The starting design was a nanobody modelled against a response regulatory domain-containing protein from Thauera, sitting on a mostly helical patch and a nearby loop. All binding effects described here were predicted by computation, and none was measured.

Target: MVEAGALSGWKTAGGHRRIWQDSVDALLARGRTHGGTLRVLIVEDDKLLQTLYRETFSTWPIPLELNIVNHGLDALVELGREQPDLLITDLRMPGVDGFEMIRRLHANPLSSRTSIVVVSALSAQEIAARGPLPKDVTVYRKPIPFHELHGYIQALSAQRRRTHDGA

Starting nanobody: QVQLVESGGGLVQAGGSLRLSCAASGITFSDALLAWYRQDPGKQRALVARILTNGKALYDDSVKGRFTISRDNAKNTVHLQMNSLKPEDTAVYYCNAIDINESKEYWGQGTQVTVSS

Computed backbone of the complex, before any changes:
């Protein structure tokens, strides 16, 4: 057991030992922040659709960490910092060709555990005309199909919990 | 066609109360995010209160504890109970609905609220 004095004694002049212990505890807490919470990165520049994502997802009883970015370049920055469990993206966005972004991410072994979902106004024929997307990329049509997304995210969450449990 | 019609605005003395109502046609409120916005002259509309599909309500800090947003999905209405009104609450208030299934936003015509000292 961490001594009660270690935590409650942070304010004392003899706090150097406590500071080291606090640093260890912070590292352990950081290592636990991703266990059970699904990290979702959304690329969407339309403010109305951003509101829909935030507020609809907040009604679901699934622990989610939601990050919404306006531009494909911002998405690439975020993917380089921390790998999300799920990327939801449009194919048409400012700054980056969404097809190119998805192909680069799918080909990158460092992004191999990120699931990719496309939500786009483009038809299946328009998408096919740009060349095939990888087969494991799920494609939905706009308007955003929140019922289908809910089921997808529930299944992904359950799958990631089984992997975490390792039992 | 979606129509949102506000009612219940008017002139009231400071400390008084008003109840704003918004009735809808052409949209099912049970599938909508609902809100009240206010607009001051020369400014953009600002969120006052929002109510989610699960009944959770969010409020601007300036109105917390004084205003209550509620929804009646059976009657397809949303309400804003405005208590302890202050002159600073004077504005045009707008009903707002976002249809989740269509990803479309709709606005009422607005109702004037005037709070006199």
């Amino acid at each position: 057991m961490v001594e009660a004095g270690a935590l409650s004694g942070w304010k004392t002049a003899g706090g150097h030992r406590r500071i080291w212990q606090d640093s260890v505890d912070a590292l352990l807490a950081r290592g636990r922040t991703h266990g059970g919470t699904l990290r979702v990165l959304i690329v969407e520049d339309d403010k109305l659709l951003q509101t829909l994502y935030r507020e609809t997802f907040s009604t679901w009883p699934i622990p989610l960490e939601l990050n919404i970015v306006n531009h494909g370049l911002d998405a690439l920055v975020e993917l380089g910092r921390e790998q999300p469990d799920l990327l939801i993206t449009d194919l048409r966005m400012p700054g980056v060709d969404g097809f190119e972004m998805i192909r680069r991410l799918h080909a990158n072994p460092l992004s191999s555990r990120t699931s990719i979902v496309v939500v786009s106004a483009l038809s299946a024929q328009e998408i096919a005309a740009r060349g095939p997307l990888p087969k494991d990329v799920t494609v939905y049509r706009k308007p955003i199909p929140f019922h289908e997304l809910h089921g997808y995210i529930q299944a992904l969450s359950a799958q990631r919990r089984r992997t975490h449990d390792g039992a | 066609q979606v129509q949102l019609v506000e009612s219940g605005g008017g002139l009231v003395q400071a400390g008084g109360s008003l109840r704003l109502s918004c009735a809808a046609s052409g949209i099912t409120f049970s599938d909508a995010l609902l809100a009240w916005y206010r607009q001051d002259p020369g400014k953009q509309r600002a969120l006052v209160a929002r109510i989610l599909t699960n009944g959770k309500a969010l409020y601007d800090d300036s109105v917390k504890g004084r205003f209550t947003i509620s929804r009646d999905n059976a009657k397809n209405t949303v309400h804003l109970q405005m208590n302890s009104l202050k002159p600073e609450d004077t504005a045009v208030y707008y009903c707002n609905a976002i249809d989740i299934n269509e990803s479309k936003e709709y606005w009422g015509q607005g109702t004037q609220v005037t709070v006199s000292s």

Numbering is sequential along each chain, and residues are the nanobody's unless marked as the target's. In CDR3, Ile98, Ile100 and Glu105 together covered target Leu48, Leu52 and Phe146. Leu33 in CDR1 met target Leu52 and Glu55. In CDR2, Leu52 and Asn54 lay against target Thr59, and Arg50 formed a salt bridge with target Glu55. This was the first baseline.

## Variant 1

Ile98, resting on target Leu48 and Leu52, was mutated to Ser, and Asn101, grazing target Pro143, to Asp. The pair was predicted to be very damaging, leaving no reliable pose. Small, polar serine probably covered the two leucines poorly.

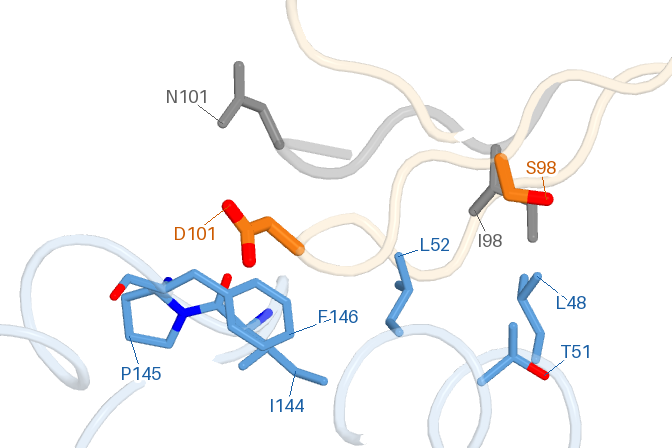
Ile98 to Ser and Asn101 to Asp, overlaid on the baseline pose near target Leu48 and Leu52 (old side chains gray, new orange, target blue). In every panel, a dashed line is a polar contact in that particular model; the text follows the consensus of the predictions, so the two can differ.

## Variant 2

Thr53, which brushed target Thr59, became Asp, and Ile98 became Pro. The prediction was strongly harmful, with no credible placement. Proline may have distorted CDR3 while removing isoleucine's packing.

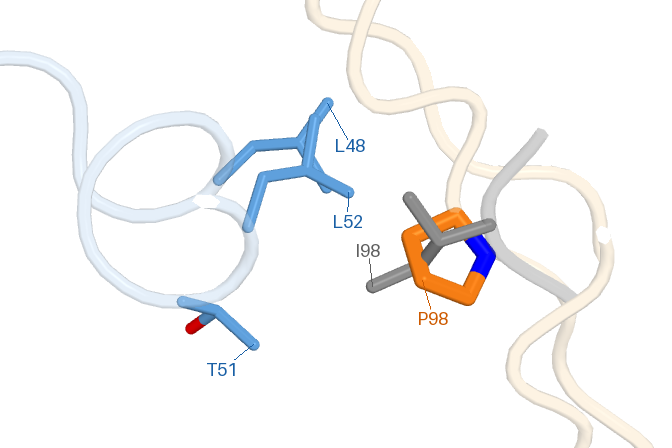
Ile98 to Pro, overlaid on the baseline pose near target Leu48 and Leu52.

## Variant 3

Leu33 to Ile came with Ile100 to Val, where isoleucine had met target Leu52 and Phe146. This was predicted to be advantageous and became the baseline. Val100 kept both partners, while Ile33 kept only target Glu55, so the contacts did not explain the gain.

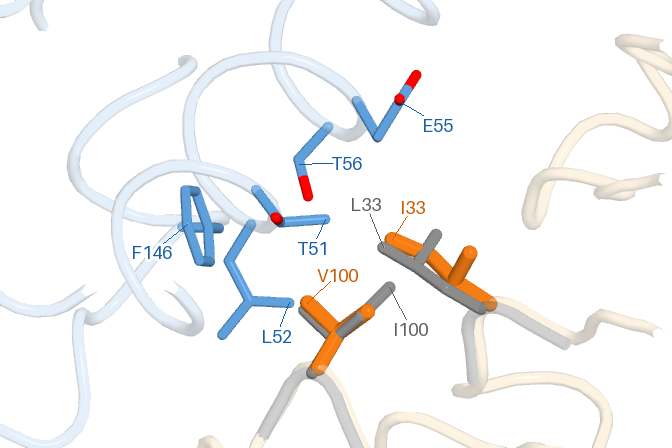
Ile100 to Val and Leu33 to Ile beside target Leu52, Glu55 and Phe146.

## Variant 4

Ile33, against target Glu55, changed to Phe, and Leu58, at that glutamate's fringe, to Ile. Predicted to be helpful, both mutations were carried forward. Phe33 spanned target Leu52, Glu55 and Thr56, while Ile58 stayed peripheral. The ring's broader coverage of the helix was the likelier cause.

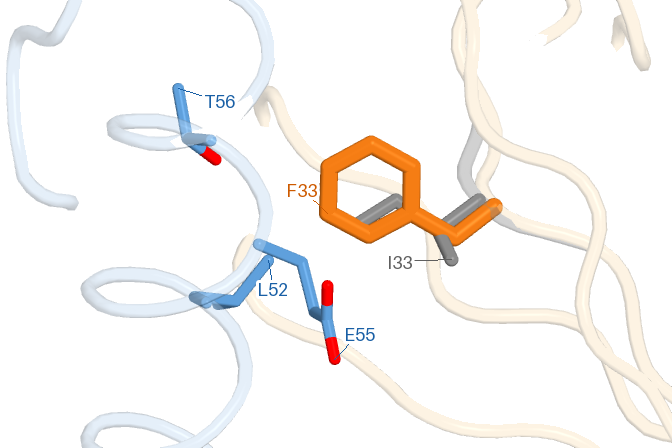
Ile33 to Phe beside target Leu52, Glu55 and Thr56.

## Variant 5

Phe33 to Val replaced that ring, and Asn54 to Thr altered a contact with target Thr59. Together they were predicted to be severely damaging, and the pose became uncertain. Valine was probably too short to span the same surface.

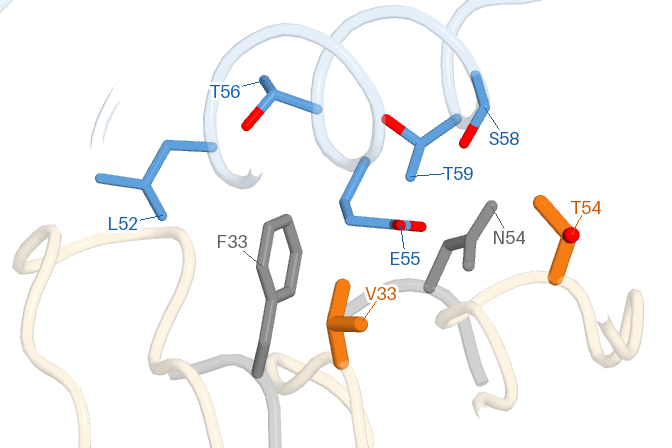
Phe33 to Val and Asn54 to Thr near target Leu52, Glu55, Thr56 and Thr59.

## Variant 6

Phe33 went to Leu, and Asn101, at the edge of target Pro143, to Ser. A very harmful effect was predicted. Leu33 held only target Glu55 and Ser101 remained marginal, pointing to lost packing at position 33.

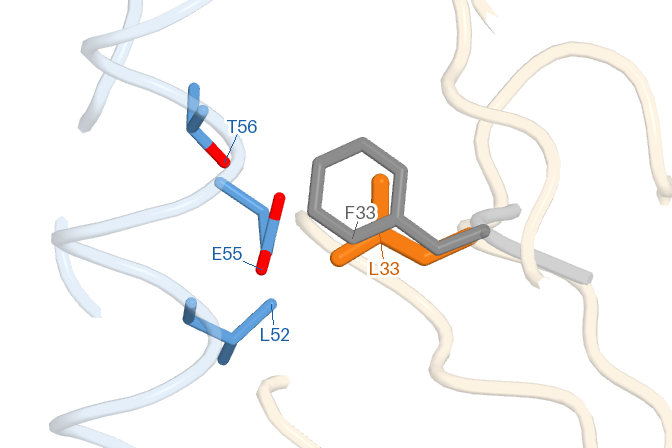
Phe33 to Leu beside target Leu52, Glu55 and Thr56.

## Variant 7

The nanobody's Leu52, lying across target Glu55 and Thr59, became Phe, and neighbouring Thr53 became Ser. The variant was predicted to be highly damaging and had no dependable pose. A rigid ring may not have fitted where leucine did.

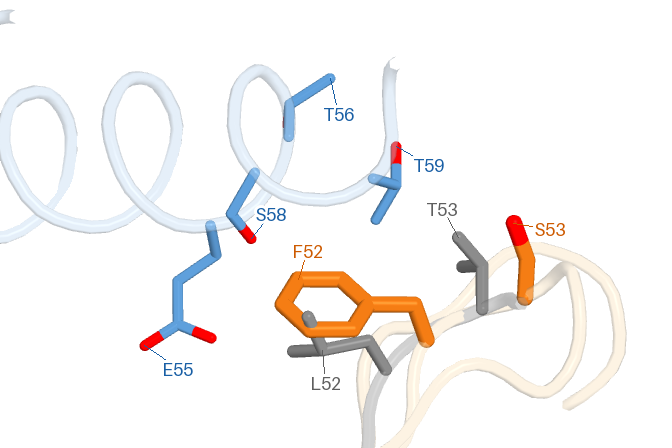
Leu52 to Phe and Thr53 to Ser near target Glu55 and Thr59.

## Variant 8

Leu52 to His and Asn54 to Ser changed two contacts with target Thr59. Ser103, loosely bordering target Leu48, Leu49, Leu52, Pro143 and Ile144, became Phe. The trio was predicted to be severely harmful, with no settled pose. Either new ring could have crowded the interface.

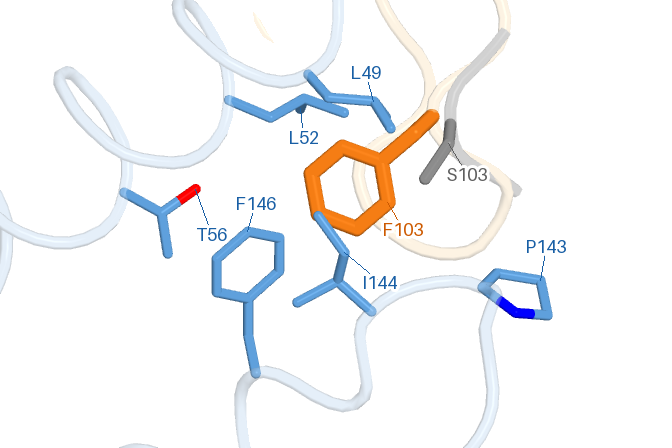
Ser103 to Phe, overlaid on the baseline pose near target Leu49, Leu52, Pro143 and Ile144.

## Variant 9

Loosely placed Ser103 became Asn, Glu105 on target Leu48 became Asp, and Thr28, without a lasting contact, became Ile. The set was predicted to be advantageous and formed the next baseline.

Asn103 nestled against target Leu49, Leu52, Pro143 and Ile144, hydrogen-bonding to the backbone of the last. Asp105 retained target Leu48, and Ile28 still lacked a partner. Asparagine plausibly mattered most, since its amide can satisfy exposed backbone amid nonpolar side chains, though it was not tested alone.

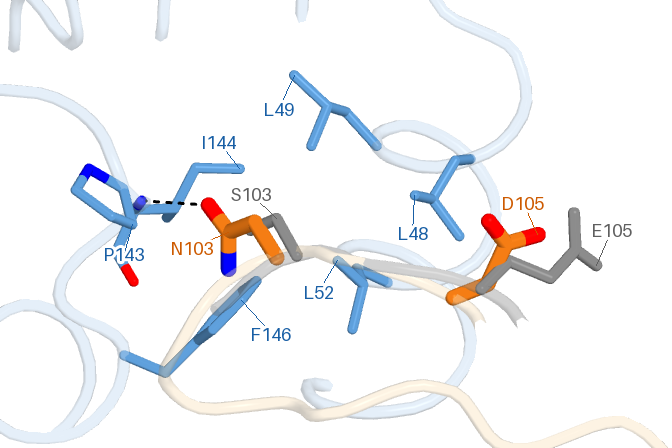
Ser103 to Asn and Glu105 to Asp beside target Leu48, Leu49, Pro143 and Ile144.

## Variant 10

Ile98 to Gly and Asn103 to Leu replaced residues on the target's leucines, while Lys104 to Ser changed one skimming target Leu48. The combination was predicted to be very damaging, and no convincing pose emerged. Glycine offers no side chain for packing, and leucine's cannot hydrogen-bond, so both were suspects.

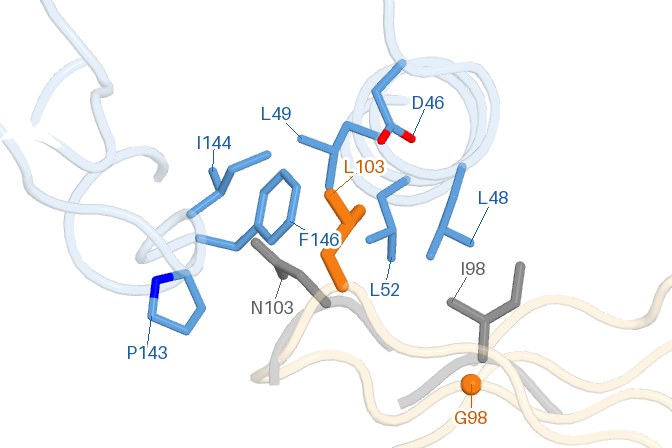
Asn103 to Leu and Ile98 to Gly, overlaid on the baseline pose near target Leu48, Leu52 and Ile144.

## Variant 11

Asn54, on target Thr59, changed to Ser, and Glu102, glancing off target Pro143, to Arg. This was predicted to be harmful. Both kept their contacts, leaving the cause unclear.

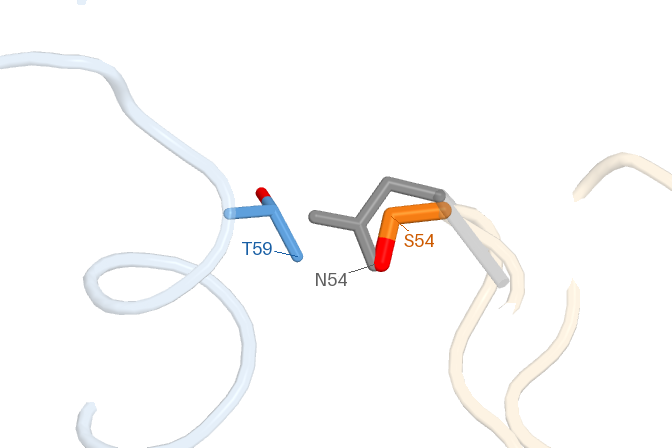
Asn54 to Ser beside target Thr59.

## Variant 12

Leu52 to Phe, over target Glu55 and Thr59, was paired with Asn103 to Leu, at the target's loop. The predicted effect was strongly damaging, without a trustworthy pose. Crowding in CDR2 or the missing backbone hydrogen bond could have been responsible.

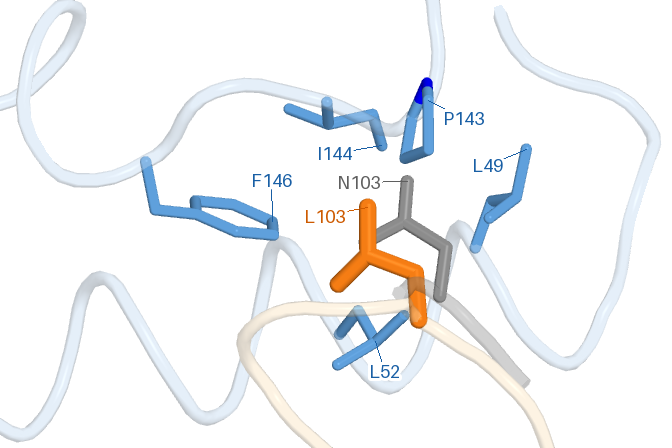
Asn103 to Leu, overlaid on the baseline pose near target Leu49, Pro143 and Ile144.

## Variant 13

Phe33 on the target helix reverted to Leu, and Val100, on target Leu52 and Phe146, to Ile. The reversal was predicted to be harmful. Ile100 kept both partners, whereas Leu33 held target Leu52 and Glu55 but missed Thr56, again suggesting that reach mattered.

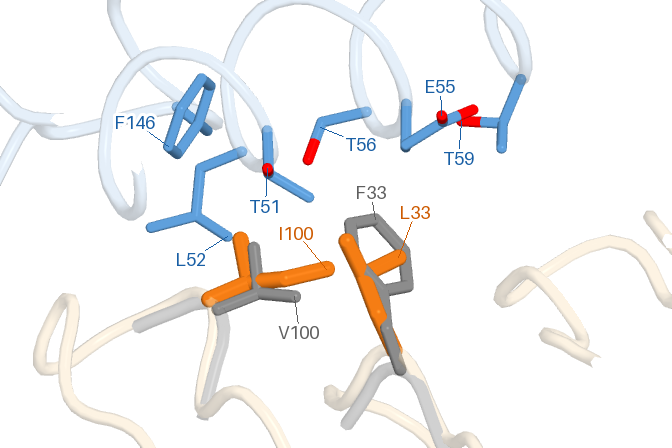
Val100 to Ile and Phe33 to Leu beside target Leu52, Thr56 and Phe146.

## Variant 14

Phe33 to Tyr, Ile98 to Thr and Asn103 to Ile altered three residues touching target Leu52. They were predicted to be severely damaging, and the nanobody could not be placed reliably. Lost hydrophobic cover at 98 or hydrogen bonding at 103 could explain this, so tyrosine could not be judged.

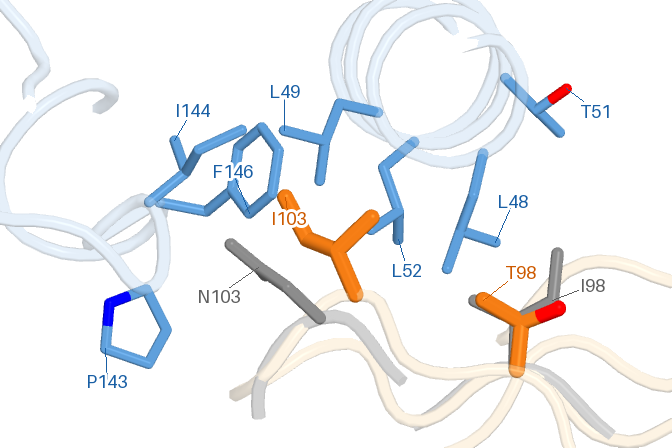
Asn103 to Ile and Ile98 to Thr, overlaid on the baseline pose near target Leu48, Leu52 and Ile144.

## Variant 15

Phe33, spanning target Leu52, Glu55 and Thr56, became His, and Asp105, on target Leu48, became Thr. The pair was predicted to be tolerated, about level with the baseline, which stayed.

His33 lost target Leu52 but kept Glu55 and hydrogen-bonded to both the side chain and backbone of target Thr56. Thr105 retained target Leu48, and Arg50 regained contact with target Glu55. The polar bonds may have offset the lost packing.

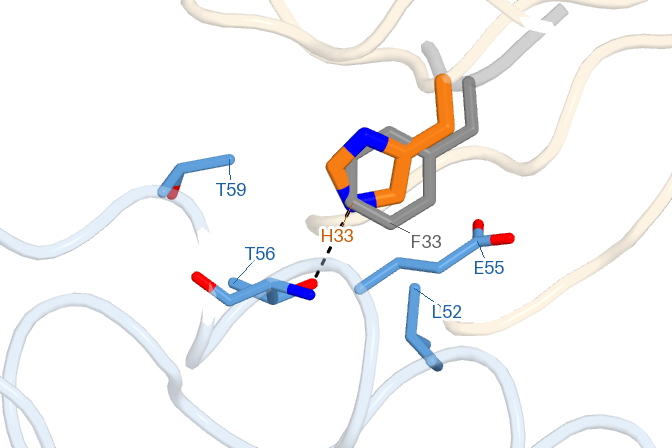
Phe33 to His beside target Leu52, Glu55 and Thr56.

## Variant 16

Phe33 to Leu was joined by Thr53 to Val, at the margin of target Thr59, and Asp105 to Glu, on target Leu48. A highly harmful result was predicted. Val53 now pressed on target Thr59, Arg50 met target Glu55, and Glu105 kept its partner. Leu33, however, reached only target Glu55, probably a costly loss.

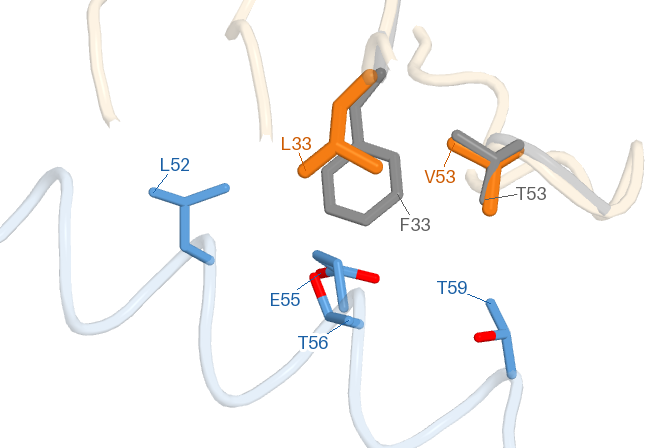
Phe33 to Leu and Thr53 to Val near target Glu55, Thr56 and Thr59.

## Variant 17

Thr53, skirting target Thr59, became Asp, and Asn54, resting on it, became Tyr. These were predicted to be very damaging. Both contacts persisted and Arg50 gained one with target Glu55, so the contacts offered no explanation.

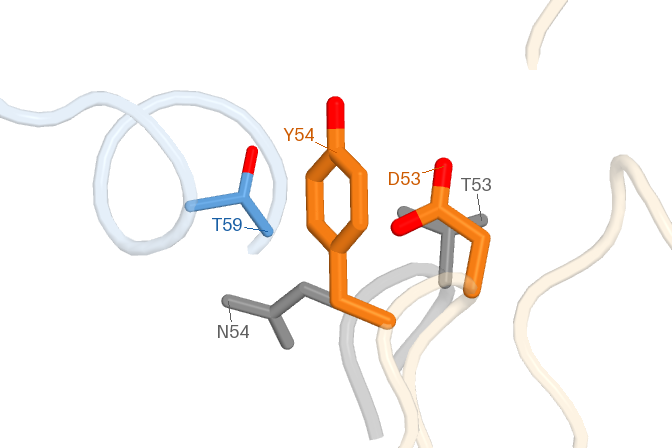
Asn54 to Tyr and Thr53 to Asp beside target Thr59.

## The final design

Variant 9 was the best overall, with a confidently modelled interface and a large predicted advantage over the start. It carried Ile28, Phe33, Ile58, Val100, Asn103 and Asp105.

Final nanobody: QVQLVESGGGLVQAGGSLRLSCAASGIIFSDAFLAWYRQDPGKQRALVARILTNGKAIYDDSVKGRFTISRDNAKNTVHLQMNSLKPEDTAVYYCNAIDVNENKDYWGQGTQVTVSS

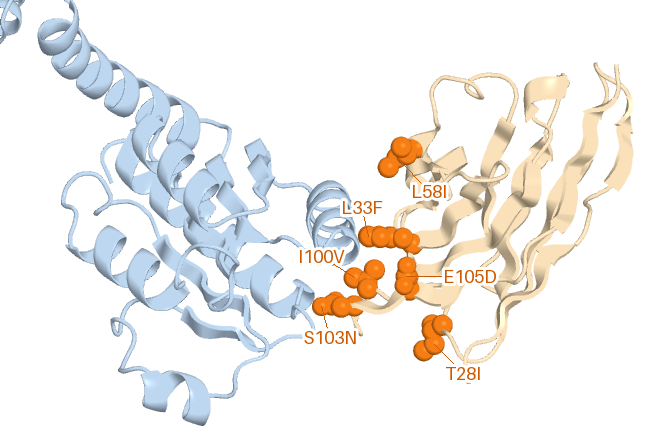
The final complex, with target pale blue, nanobody pale orange and mutated side chains as orange spheres.

## What the target wants

Mutations always came in groups, so each preference is an inference. The predictions favored hydrophobic cover for target Leu48, Leu52 and Phe146, supplied by Ile98 and Val100. At 103 they favored asparagine, bonded to the backbone of target Ile144. At 33 they favored a ring reaching target Thr56, either phenylalanine for packing or histidine for hydrogen bonds. Leu52 and Asn54 were best retained against target Thr59, while Asp or Thr served at 105. The starting salt bridge was absent from the final design.

The predictions argued against small, polar or proline replacements at 98, large nonpolar residues at 103, rings at 52, and trading Phe33 for leucine or valine. Every variant altering position 53 or 54 was also predicted to be harmful.